# Antibody replacements at the surface of a Lentisphaerota PIN domain

The surface this antibody Fv covers on its target, a PIN domain-containing protein from Lentisphaerota, includes a hydrophobic helical patch, a cluster of aspartates and a charged stretch near the C-terminus. All structures and binding effects here are computed predictions, not laboratory measurements.

Target: MLLMDTCALIWLVEDLNSLGSSAKSSIAGSPDSLHISAISALEISLLATKKRIILPMEPFKWYSEAIKLHGITELPVTGEIAALSGKLPMIHKDPCDRIIIATAMLHKMKILTADDAFRKYEGVKVVW

Starting antibody: VH: DVQLVESGGGLVQPGGSRKLSCSASGFTISLYKVHWVRQAPEKGLEWVAYIDKFGSETYYADTVKGRFTISRDDPKNTLFLQMTSLRSEDTAMYYCVRDGLGDDGGSMAFWGQGTTLTVSS VL: DIVMTQATSSVPVTPGESVSISCRSSKSVLTNNGVNFLYWFLQRPGQSPQLLIYRASNRFSGVPDRFSGSGSGTAFTLTISRLEAEDVGVYYCMQDLQPPITFGAGTKLELK

Numbering runs sequentially along each chain, rather than by an antibody scheme. Each mutant is built on, and compared with, the best design so far.

## Heavy-chain L101P

Heavy-chain L101, in CDR-H3, only grazes target S18. With proline here, computed binding goes up. The ring rests against target A114, and its restricted backbone may help hold the loop in a suitable shape. This mutant becomes the best design so far.

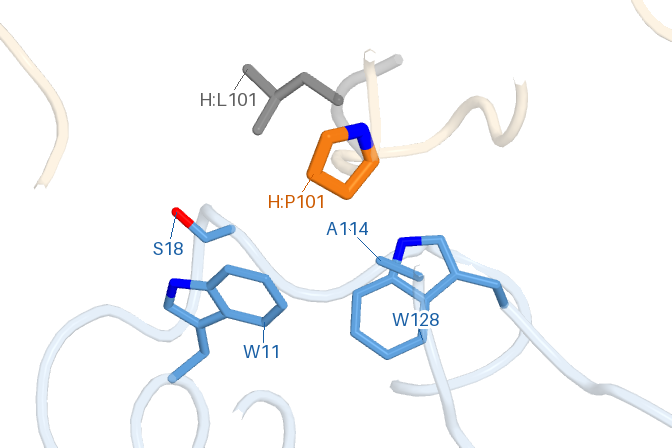
Heavy-chain L101P near target W11, S18, A114 and W128, with the old side chain gray, the new one orange and target residues blue. Throughout, dashed lines are the polar contacts of just the one model drawn; a bond that most other predictions lack is treated as absent in the text.

## Heavy-chain S30Y

In CDR-H1, heavy-chain S30 lies against target R52 and hydrogen-bonds to its backbone. The mutant is about as likely to bind, by the model. Tyrosine leans on target I53 instead, so a hydrophobic contact may simply offset the lost hydrogen bond. Serine stays.

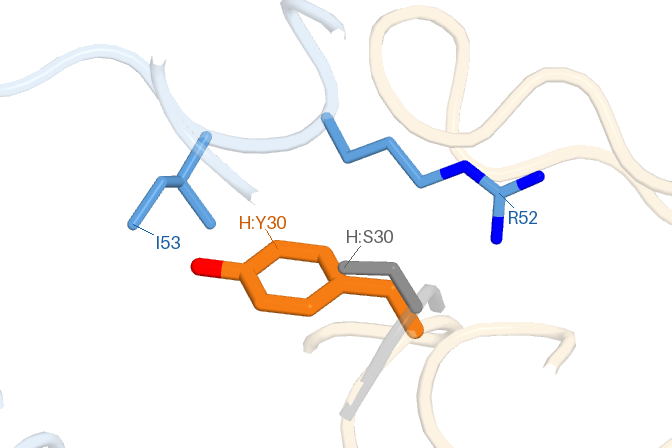
Heavy-chain S30Y beside target R52 and I53.

## Heavy-chain G105L and light-chain Y39F

Heavy-chain G105 (CDR-H3) and light-chain Y39 (CDR-L1) both brush target D116. Computed binding goes down, and the pair is dropped. Leucine reaches target A114, D116 and W128, while phenylalanine makes no lasting contact. Placing a greasy side chain against D116 could be costly, as could removing the tyrosine hydroxyl, but this mutant cannot separate the two.

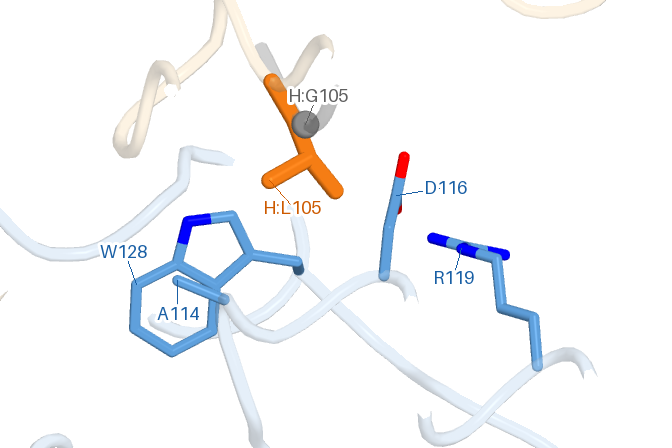
Heavy-chain G105L among target A114, D116, R119 and W128.

## Heavy-chain T58I/G102P

Heavy-chain T58, in CDR-H2, has no regular target partner, while the backbone of G102, in CDR-H3, hydrogen-bonds to target W128. Computed binding hardly moves. Isoleucine also stays clear of the target, and proline trades the hydrogen bond for contact with target A114, D116 and W128. Light-chain packing against target R119 loosens, so gains and losses may cancel. Neither replacement is kept.

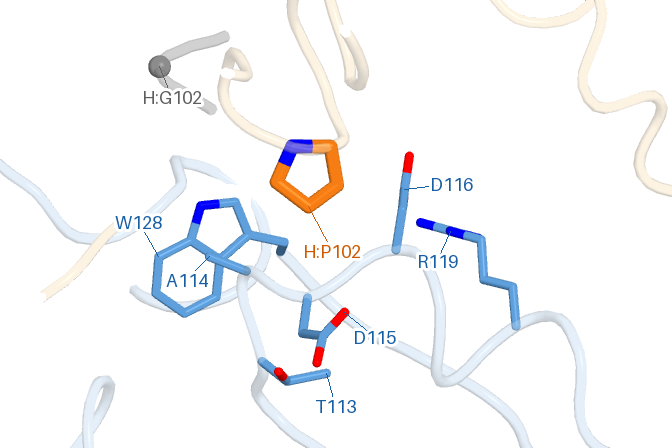
Heavy-chain G102P near target A114, D116 and W128, with the old binder overlaid on the new pose.

## Light-chain R55D

Light-chain R55, in CDR-L2, lies against target D116 and R119, forming a salt bridge with the first while sharing the charge of the second. Reversing its charge makes the antibody less likely to bind, by the model. Aspartate does pair with R119, but the D116 bridge is gone, as is a distant one between heavy-chain D74 and target R52. The original pairing seems worth more, and arginine stays.

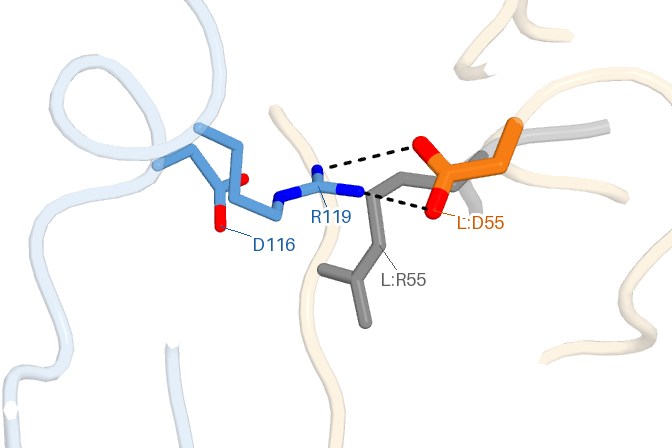
Light-chain R55D beside target D116 and R119.

## Light-chain R55Q

Here the same arginine, bridged to target D116 and close to R119, becomes neutral glutamine. Computed binding goes down, so this mutant is set aside. Glutamine hydrogen-bonds to D116 but offers no charge pairing. Both replacements remove the like-charge encounter with R119 and both fare worse, suggesting that a long, positive partner for D116 outweighs that repulsion.

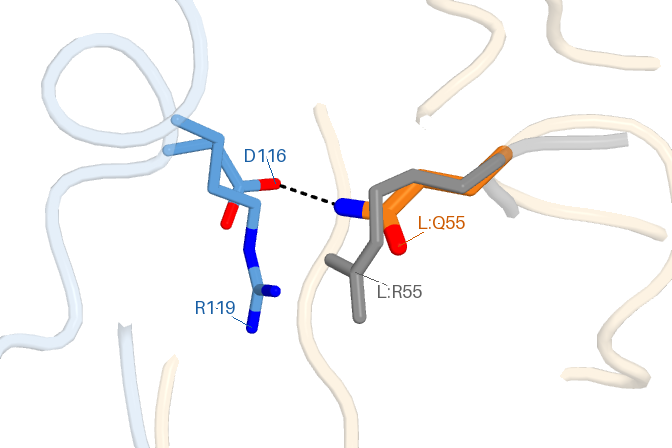
Light-chain R55Q beside target D116 and R119.

## Light-chain V35P

Light-chain V35, in CDR-L1, sits against target R119. Proline leaves computed binding essentially unchanged. It only skims R119, which suggests that valine's contact contributes little. The replacement is not carried forward.

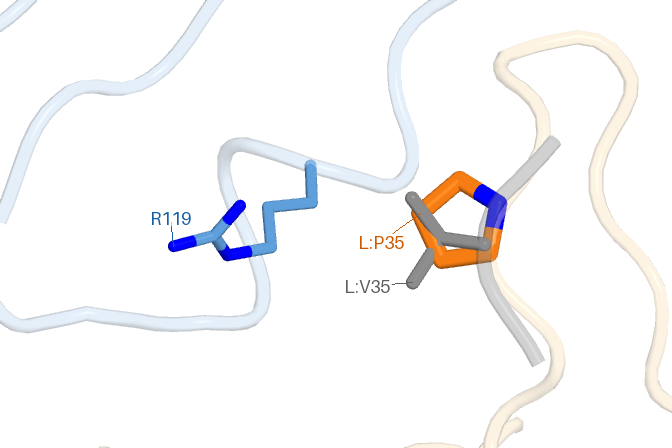
Light-chain V35P next to target R119.

## Heavy-chain Y32F/G102P

Heavy-chain Y32, in CDR-H1, rests on target W11, and G102 has its backbone hydrogen bond to target W128. By the model, this mutant is no more or less likely to bind. Phenylalanine preserves the W11 contact, so the hydroxyl may be dispensable. Proline again meets target A114, D116 and W128 without an evident net gain. The best design so far stands.

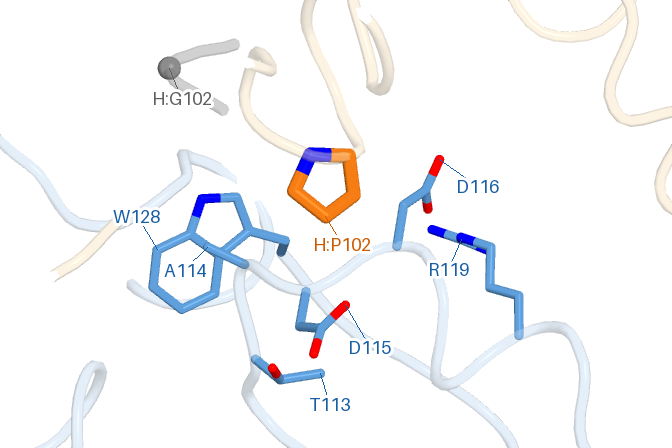
Heavy-chain G102P near target A114, D116 and W128, with the old binder superimposed on this mutant's pose.

## Light-chain F37Y

Light-chain F37, in CDR-L1, nestles against target D116, R119 and K120. Adding a hydroxyl sends computed binding down. Tyrosine gains a hydrogen bond to the D116 backbone and still touches D116 and K120, but loses R119. The new bond may not repay the lost packing and the cost of taking a hydroxyl out of water. Phenylalanine stays.

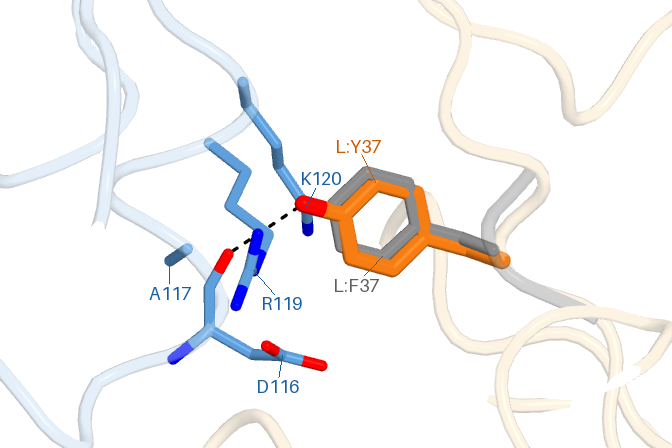
Light-chain F37Y among target D116, A117, R119 and K120.

## Heavy-chain D52T and light-chain N32S

Heavy-chain D52, in CDR-H2, sits near the likewise negative target D115, and light-chain N32, in CDR-L1, touches target E122. Together, the replacements make the design more likely to bind, by the model. Threonine has no consistent target contact, serine only grazes E122, and heavy-chain Y59 now meets target K93. Relief of charge repulsion is a plausible reason, though neither replacement is tested alone. Both enter the best design so far.

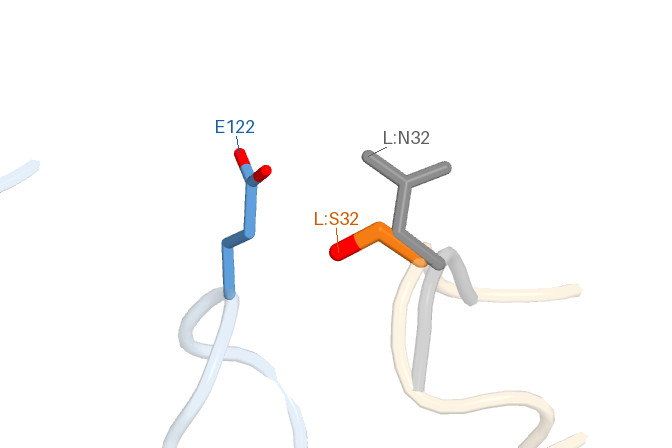
Light-chain N32S next to target E122.

## Heavy-chain F54L/G102R

Heavy-chain F54, in CDR-H2, covers target T6, C7, E43 and L47, with a backbone hydrogen bond to target R52. Heavy-chain G102 now just brushes target G20 and W128. Computed binding goes down for this pair, and neither is kept. Leucine retains the phenylalanine's contacts except T6, while arginine forms a backbone-to-backbone hydrogen bond with G20. Leucine may fill its site less well, or arginine may disturb a loop suited to glycine.

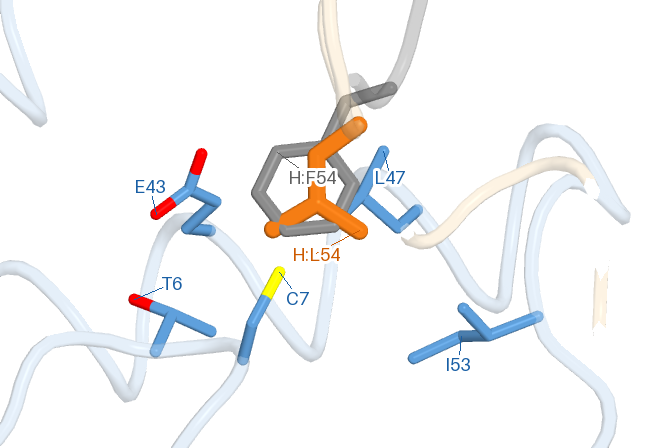
Heavy-chain F54L among target T6, C7, E43, L47 and I53.

## Heavy-chain L31F

Heavy-chain L31, in CDR-H1, occupies the hydrophobic patch formed by target C7, I10 and W11. With phenylalanine, computed binding goes up. The ring keeps those contacts and extends to target I53, probably filling the patch more completely. Elsewhere, heavy-chain G102 gains a backbone hydrogen bond with target A114, and heavy-chain D103 meets target W128. This is now the best design so far.

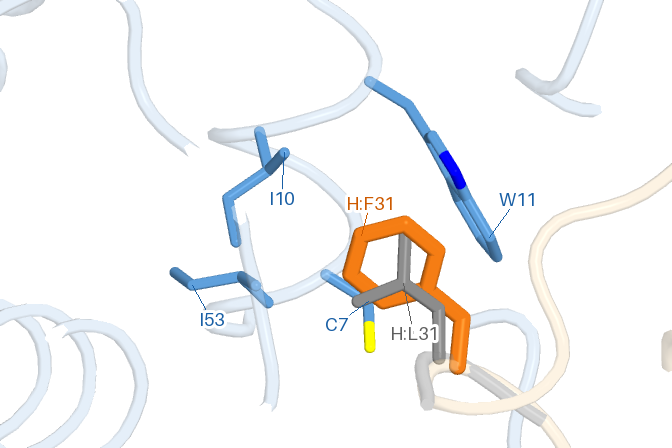
Heavy-chain L31F among target C7, I10, W11 and I53.

## Heavy-chain G100V and light-chain Y39S

Heavy-chain G100, in CDR-H3, lightly touches target A114, as light-chain Y39 does target D116. The mutant is less likely to bind, by the model, and is discarded. Neither new residue engages the target. Heavy-chain D103 gains a salt bridge to target R119 but leaves W128, and heavy-chain G102 loses its bond to A114. CDR-H3 appears to shift, perhaps through valine's bulk or the missing tyrosine ring.

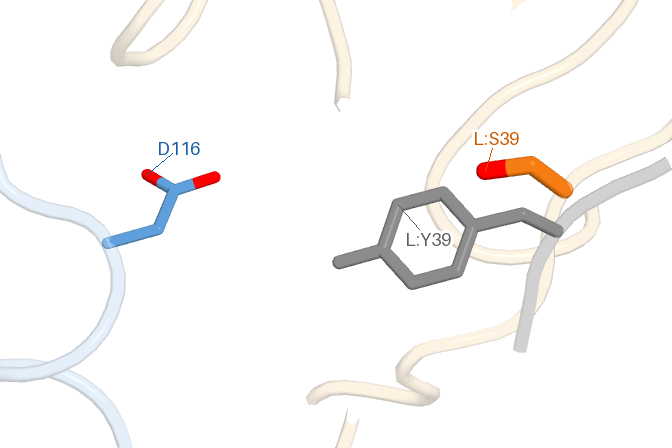
Light-chain Y39S near target D116.

## Heavy-chain K53P

Heavy-chain K53, in CDR-H2, lies against target C7 and forms salt bridges with target D97 and D115. With proline, computed binding goes down sharply. The new residue holds no target contact, heavy-chain F54 loses target E43, and heavy-chain E57 ends up near the like-charged D97. Leaving the aspartates without a positive partner is the likely cause, although proline may also distort the loop. Lysine stays.

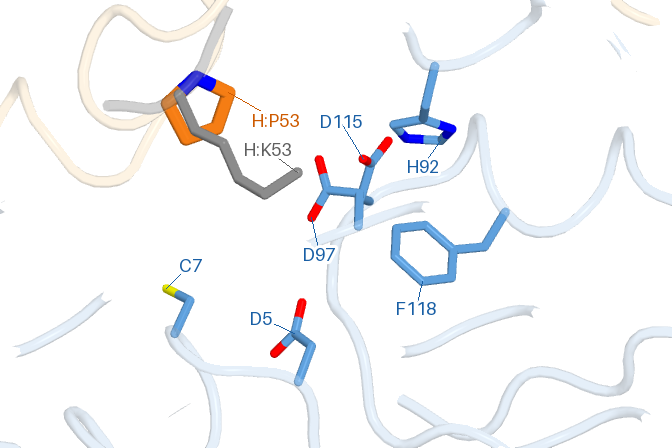
Heavy-chain K53P near target C7, D97 and D115.

## What this target wants from a binder

The best design overall carries heavy-chain L31F/D52T/L101P and light-chain N32S. By the model, it is far more likely to bind than the starting antibody, and its interface is predicted with confidence.

Final antibody: VH: DVQLVESGGGLVQPGGSRKLSCSASGFTISFYKVHWVRQAPEKGLEWVAYITKFGSETYYADTVKGRFTISRDDPKNTLFLQMTSLRSEDTAMYYCVRDGPGDDGGSMAFWGQGTTLTVSS VL: DIVMTQATSSVPVTPGESVSISCRSSKSVLTSNGVNFLYWFLQRPGQSPQLLIYRASNRFSGVPDRFSGSGSGTAFTLTISRLEAEDVGVYYCMQDLQPPITFGAGTKLELK

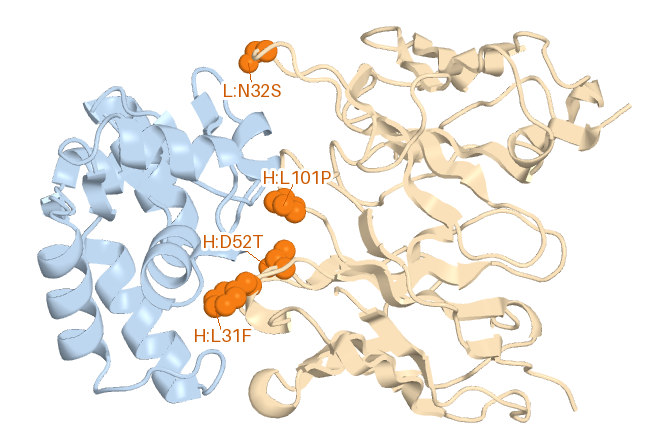
The final complex, with the target pale blue, the binder pale orange and side chains that differ from the start as orange spheres.

The predictions favor positive partners for the target's aspartates: heavy-chain K53 for D97 and D115, and light-chain R55 for D116. A neutral residue at heavy-chain 52 fits this picture, although its benefit is seen only alongside light-chain N32S.

They also favor phenylalanine at heavy-chain 31, over target C7, I10, W11 and I53, and at light-chain 37, against target R119 and K120. Proline at heavy-chain 101 suits target A114 and W128. With less certainty, they support keeping heavy-chain F54, light-chain Y39 and the glycines at heavy-chain 100 and 105, whose replacements fare worse in pairs.

Avoid giving up either positive charge, or adding a hydroxyl at light-chain 37. A new hydrogen bond or salt bridge is not enough in itself, since several mutants gain one and still lose computed binding.